A binder for this site on an anti-sigma factor antagonist from Chloroflexota has a mixed surface to satisfy. The target's helices present nonpolar side chains, which favor burial, beside hydroxyl groups and positive charges, which need either water or a polar partner. The problem is to cover the first kind without stranding the second.

Target sequence: MNITVAEHVQRTVTIAIKDRFDVVTAPQLKAEVERLLDEGVVDFVIDLAATPFMDSAGMAVLVTLLRRCRMKGGNVKLVWPQAEPVQRTLTLTRFDQVFEILGR

Starting binder, a 93-residue minibinder: MSEEIKKQVEEVKELAKKVADAFVSGDPEGESLLAELFSLARKWAEKSGNTKIAKRFARFLSEIFLALANGEPDQEVLDEKFDKYFVAGKDSQ

All structures and binding effects described here are computed, and none is measured.

At the start, the binder's helix 2 lays Leu34 and Phe38 against target Ala60 and Val63, while its Glu31 pairs with target Lys30. Helix 3 sets Ala58, Arg59 and Ser62 beside target Arg94, and Phe65 against target Phe95 and Val98. From helix 1, Phe23 reaches target Arg67.

Each step mutates the template, the best design so far, and is judged against it. Residues belong to the binder unless marked as the target's.

## Step 1: Glu31Thr and Ala35Gln

Together, Glu31Thr and Ala35Gln in helix 2 reduce predicted binding. Besides its salt bridge, Glu31 hydrogen-bonds to target Thr64 and lies against target Ala60 and Val61, while Ala35 makes a backbone hydrogen bond with target Ser56. The variant cannot be placed reliably. A short, neutral threonine cannot form the salt bridge, but either mutation may be responsible.

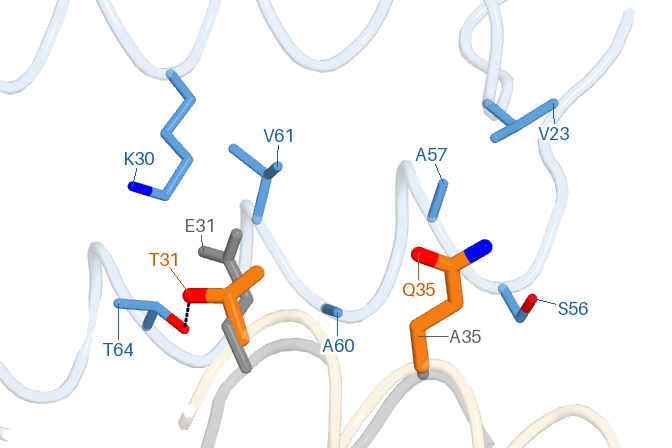
Glu31Thr and Ala35Gln near target Lys30, Ser56 and Thr64, with old side chains gray, new ones orange and target residues blue. These views use one predicted model apiece and draw its polar contacts as dashes; a bond that most other predictions lack is treated as absent in the text.

## Step 2: Leu66Phe and Leu68Tyr

With Leu66Phe and Leu68Tyr in helix 3, predicted binding is reduced. The binder's Leu66 only grazes target Arg70 and Val98, and Leu68 shares a backbone hydrogen bond with target Arg67. The aromatic rings may be too bulky here, though their placement is uncertain and their effects cannot be separated.

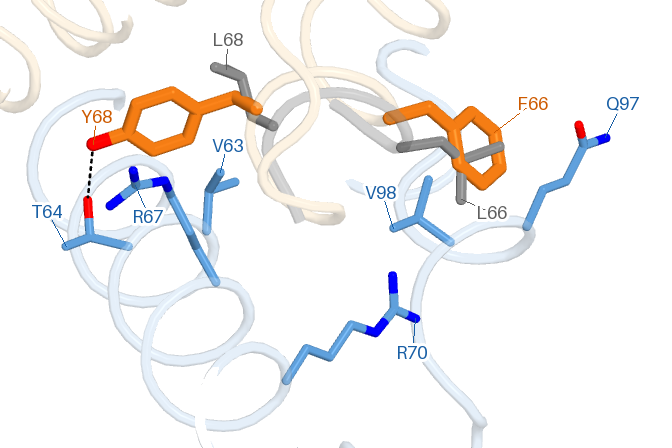
Leu66Phe and Leu68Tyr with target Val63, Arg67, Arg70 and Val98.

## Step 3: Leu34Arg and Ser39Thr

The helix 2 pair Leu34Arg and Ser39Thr reduces predicted binding. Leu34 covers target Ala60 and Val63, whereas Ser39 merely brushes target Ser56. No dependable bound structure emerges. Putting a charge on a nonpolar patch is the likelier cost, although the threonine may contribute.

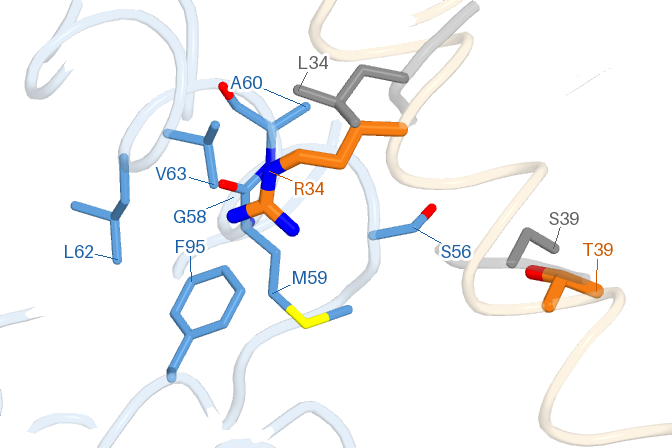
Leu34Arg and Ser39Thr, laid onto the template's pose, near target Ser56, Ala60 and Val63.

## Step 4: Thr51Val

Thr51Val, in helix 3, reduces predicted binding. The threonine has no lasting contact with the target, and the variant's position is unresolved, so the contacts do not explain this result.

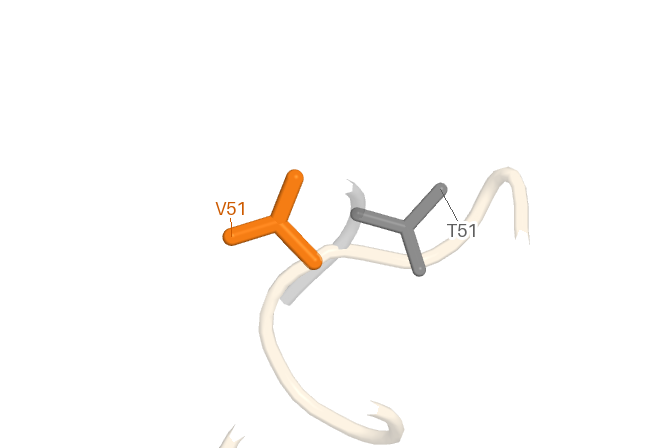
Thr51Val, with no target residue close enough to draw.

## Step 5: Ala69Arg

Predicted binding is reduced by Ala69Arg in helix 3. The alanine's methyl group rests on target Leu66. The new contacts are uncertain, but a long cation probably fits this nonpolar spot poorly, especially with target Arg67 and Arg70 nearby.

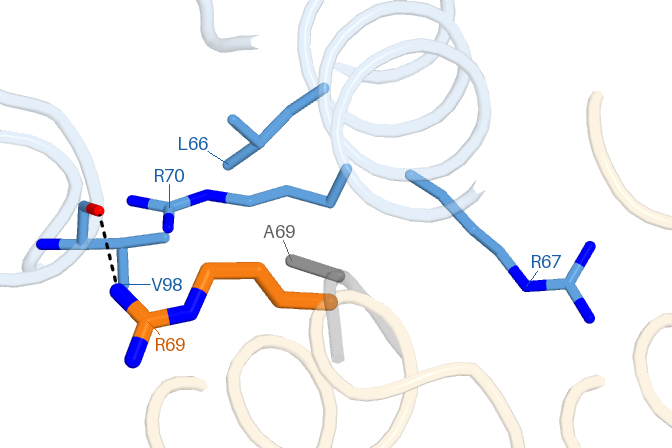
Ala69Arg among target Leu66, Arg67 and Arg70.

## Step 6: Glu31Asp

Glu31Asp keeps the charge and reduces predicted binding. Glutamate reaches both target Lys30 and Thr64, and aspartate is one methylene shorter. Although the variant yields no trustworthy geometry, the result suggests that this position needs reach as well as charge.

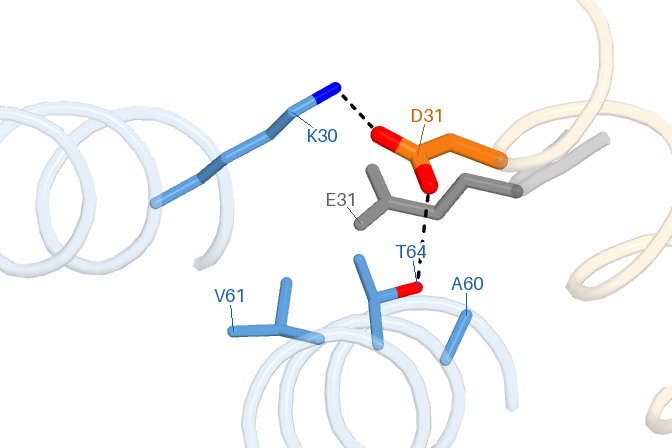
Glu31Asp with target Lys30, Ala60, Val61 and Thr64.

## Step 7: Ser39Thr and Ala69Gln

When Ser39Thr is combined with Ala69Gln, predicted binding is reduced. What becomes of their respective contacts with target Ser56 and Leu66 is unclear. Glutamine, like arginine, may be too large and polar for position 69, but Ser39Thr is never tested alone and could share the blame.

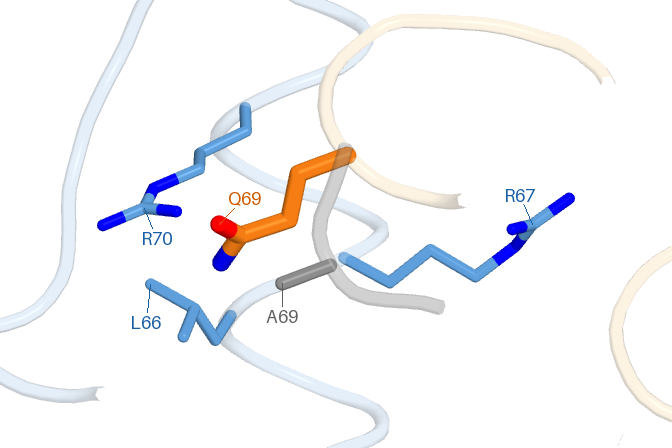
Ala69Gln, laid onto the template's pose, beside target Leu66, Arg67 and Arg70.

## Step 8: Ala35Lys and Ser62Thr

Ala35Lys with Ser62Thr reduces predicted binding, so the starting design remains the template. Ala35 sits at target Ser56 and Ser62 against target Arg94. Both replacements are larger and may crowd these close approaches, but without a credible model of the complex neither can be singled out.

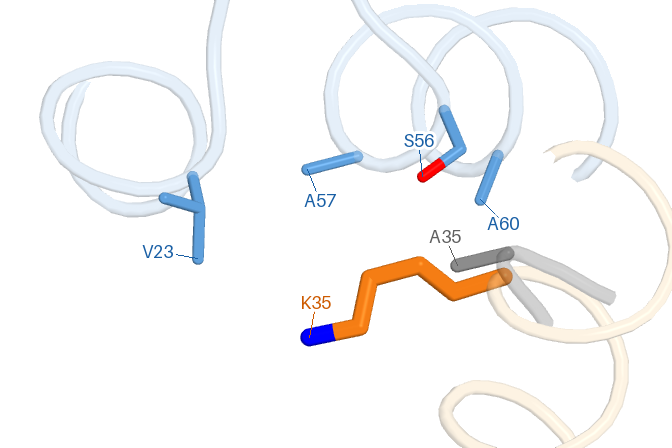
Ala35Lys near target Ser56, Ala57 and Ala60.

## Step 9: Phe65Ala

Phe65Ala, in helix 3, greatly improves predicted binding and gives the new template. Alanine keeps the phenylalanine's contacts with target Phe95 and Val98 and adds target Val63, which Leu68 now touches too. Since a smaller side chain reaches more of the patch, the ring probably holds the surfaces apart, while a methyl group lets the helix settle.

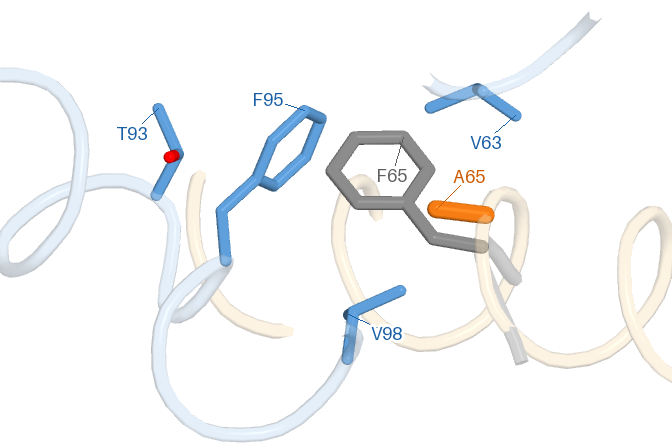
Phe65Ala facing target Val63, Phe95 and Val98.

## Step 10: Phe23Ser

With Phe23Ser in helix 1, predicted binding is greatly reduced, and phenylalanine stays. Serine preserves the backbone hydrogen bond with target Arg67 but loses the packing against that residue, and Glu31 stops packing against target Thr64. The ring appears to give the arginine a broad surface to lie on, and may steady the neighboring interface.

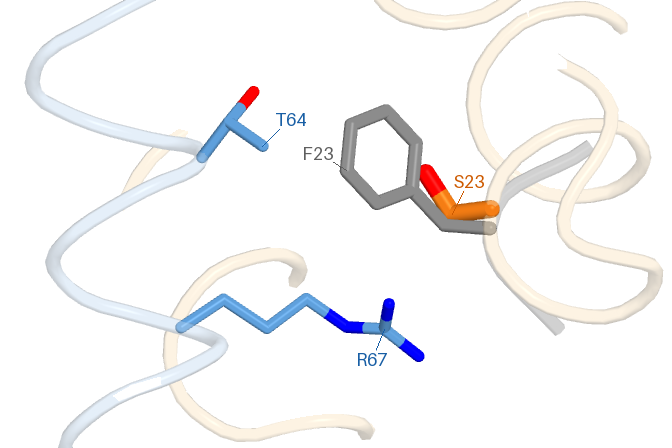
Phe23Ser beside target Thr64 and Arg67.

## Step 11: Asn50Ser and Arg59Gly

Asn50Ser in a loop and Arg59Gly in helix 3 improve predicted binding, and both are carried forward. Position 50 has no steady target contact before or after. Arg59 holds a positive charge near target Arg94, which glycine scarcely touches. Ala58 regains its packing against that arginine, and Arg42 its hydrogen bond to target Thr89. Relief of repulsion is a plausible cause, though neither mutation is tested alone.

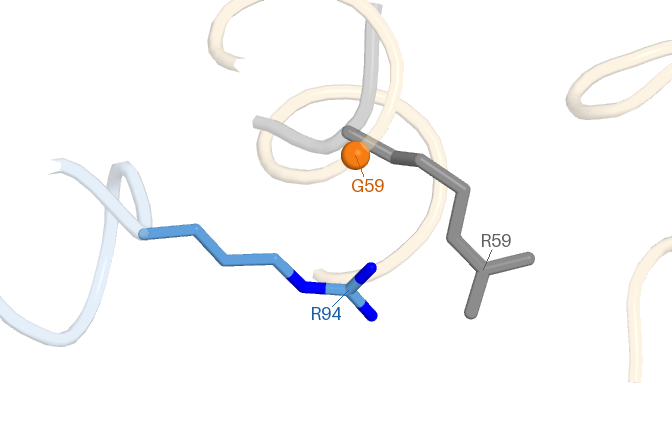
Arg59Gly next to target Arg94.

## Step 12: Pro73Leu

Predicted binding is improved by the loop mutation Pro73Leu, which joins the template. Proline skims target Arg67, whereas leucine makes no persistent target contact. Meanwhile, Leu68 shifts its packing from target Val63 to target Arg67. The benefit is presumably indirect, perhaps because the loop is freed from proline's backbone constraint.

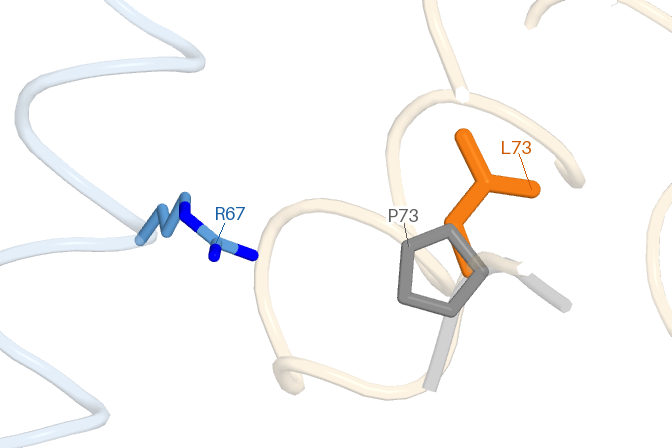
Pro73Leu with target Arg67.

## Step 13: Leu68Tyr

On its own, Leu68Tyr reduces predicted binding and is set aside. Tyrosine lies against target Val63 and Arg67 but lacks leucine's backbone hydrogen bond with the latter. Elsewhere, Leu61 meets target Thr93, and the backbone hydrogen bond with target Ser56 passes from Ser39 to Ala35. The ring seems to shift the binder in a way that the added packing does not repay.

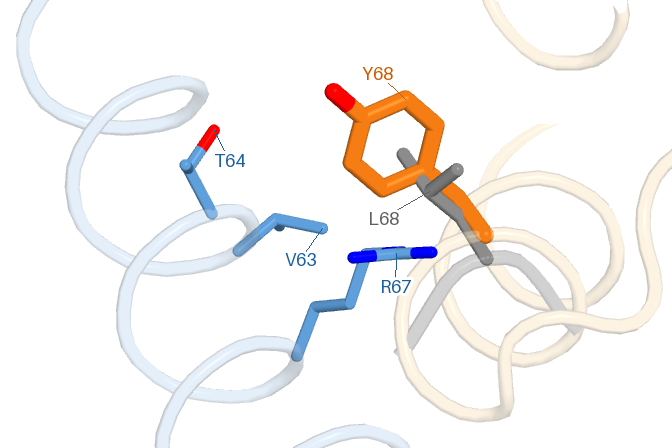
Leu68Tyr near target Val63, Thr64 and Arg67.

## Step 14: Ala58Met

Ala58Met in helix 3 leaves predicted binding essentially unchanged, and the template keeps alanine. Methionine retains target Thr93 but exchanges target Arg94 for target Leu92. Arg42 gains contacts with target Ser56 and Met59, and Leu61 with target Thr93, while Ala65 loses target Val98. These gains and losses apparently cancel.

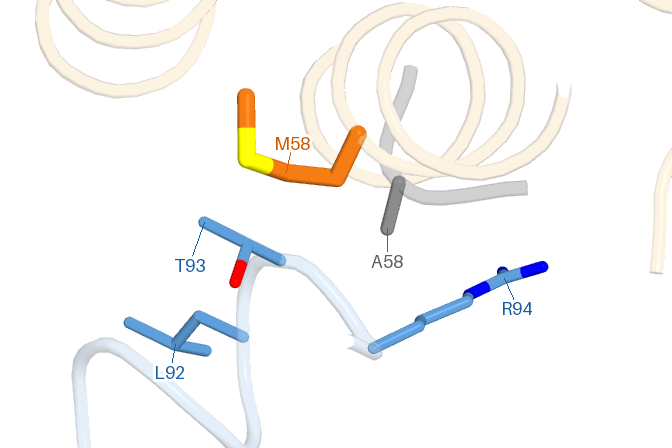
Ala58Met alongside target Leu92, Thr93 and Arg94.

## Step 15: Leu34Phe

Leu34Phe reduces predicted binding, so leucine is retained. Both side chains cover target Ala60 and Val63, but with the ring present, Phe38 loses its contacts with those residues, and Ser39 loses its backbone hydrogen bond with target Ser56. The larger group probably displaces its neighbors from a patch that is already filled.

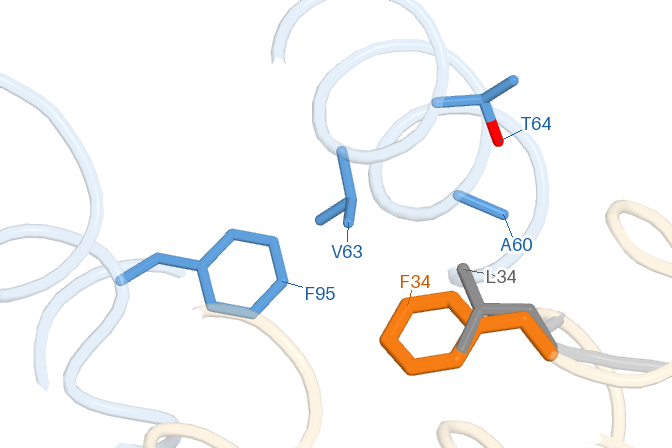
Leu34Phe with target Ala60, Val63 and Phe95.

## Step 16: Lys55Tyr

After Lys55Tyr in helix 3, predicted binding is about unchanged, and the mutation is not kept. Lysine hardly reaches target Arg94, while tyrosine both rests against it and hydrogen-bonds to it. The new contacts may do little more than replace interactions with water.

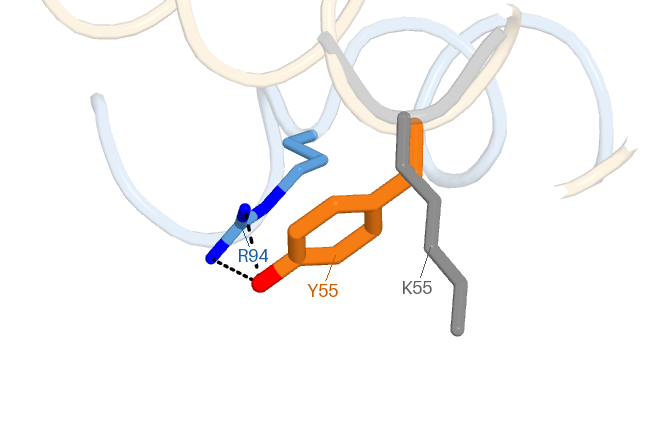
Lys55Tyr beside target Arg94.

## Step 17: Glu76Asp

Glu76Asp in helix 4 leaves predicted binding effectively unchanged, and the template stands. Neither acid engages the target steadily, which fits a neutral result for a swap that conserves charge.

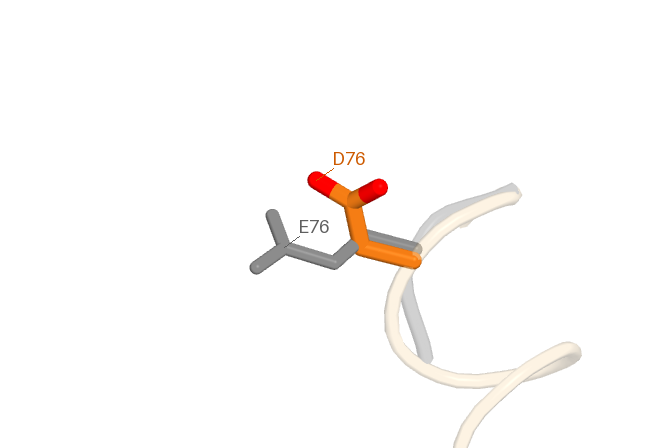
Glu76Asp, with no target residue near enough to show.

## What the target wants

The best design overall carries Asn50Ser, Arg59Gly, Phe65Ala and Pro73Leu. Its predicted binding is greatly improved over the start, and its interface is modelled with confidence.

Final sequence: MSEEIKKQVEEVKELAKKVADAFVSGDPEGESLLAELFSLARKWAEKSGSTKIAKRFAGFLSEIALALANGELDQEVLDEKFDKYFVAGKDSQ

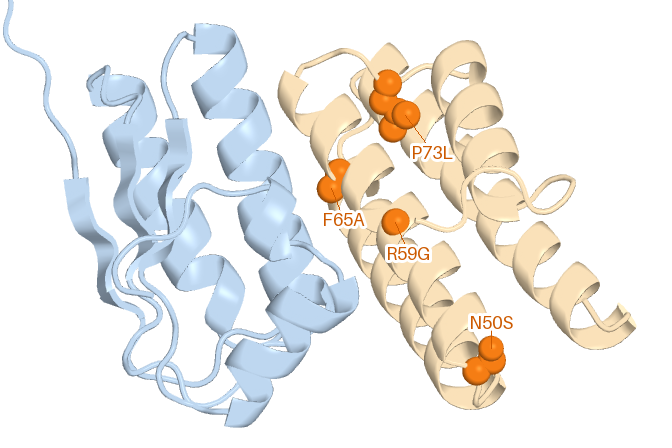
The whole final complex, with the target pale blue, the binder pale orange and side chains that differ from the start as orange spheres.

The predictions favor a closely fitted nonpolar center. Leu34 and Phe38 share target Ala60 and Val63, with Phe38 extending to target Met59 and Phe95. Helix 3 does best with small residues facing this surface: alanine at 65 against target Val63, Phe95 and Val98, and alanine at 69 against target Leu66.

Around that center, they favor a full-length glutamate at 31 for target Lys30 and Thr64, and an aromatic ring at 23 with leucine at 68 for target Arg67. Ser39, Arg42 and Asn70 supply hydrogen bonds to target Ser56, Thr89 and Arg70, respectively, though none is tested in isolation. Small, neutral residues at 58, 59 and 62 suffice beside target Arg94, and leucine is preferred to proline at loop position 73.

The choices to avoid, by these predictions, are aromatic rings at 34, 65 and 68, shorter side chains at 23 and 31, a long polar residue at 69, and probably a positive charge at 34 or 59. Added contacts alone do not ensure stronger predicted binding, because a side chain must also let its neighbors reach the target.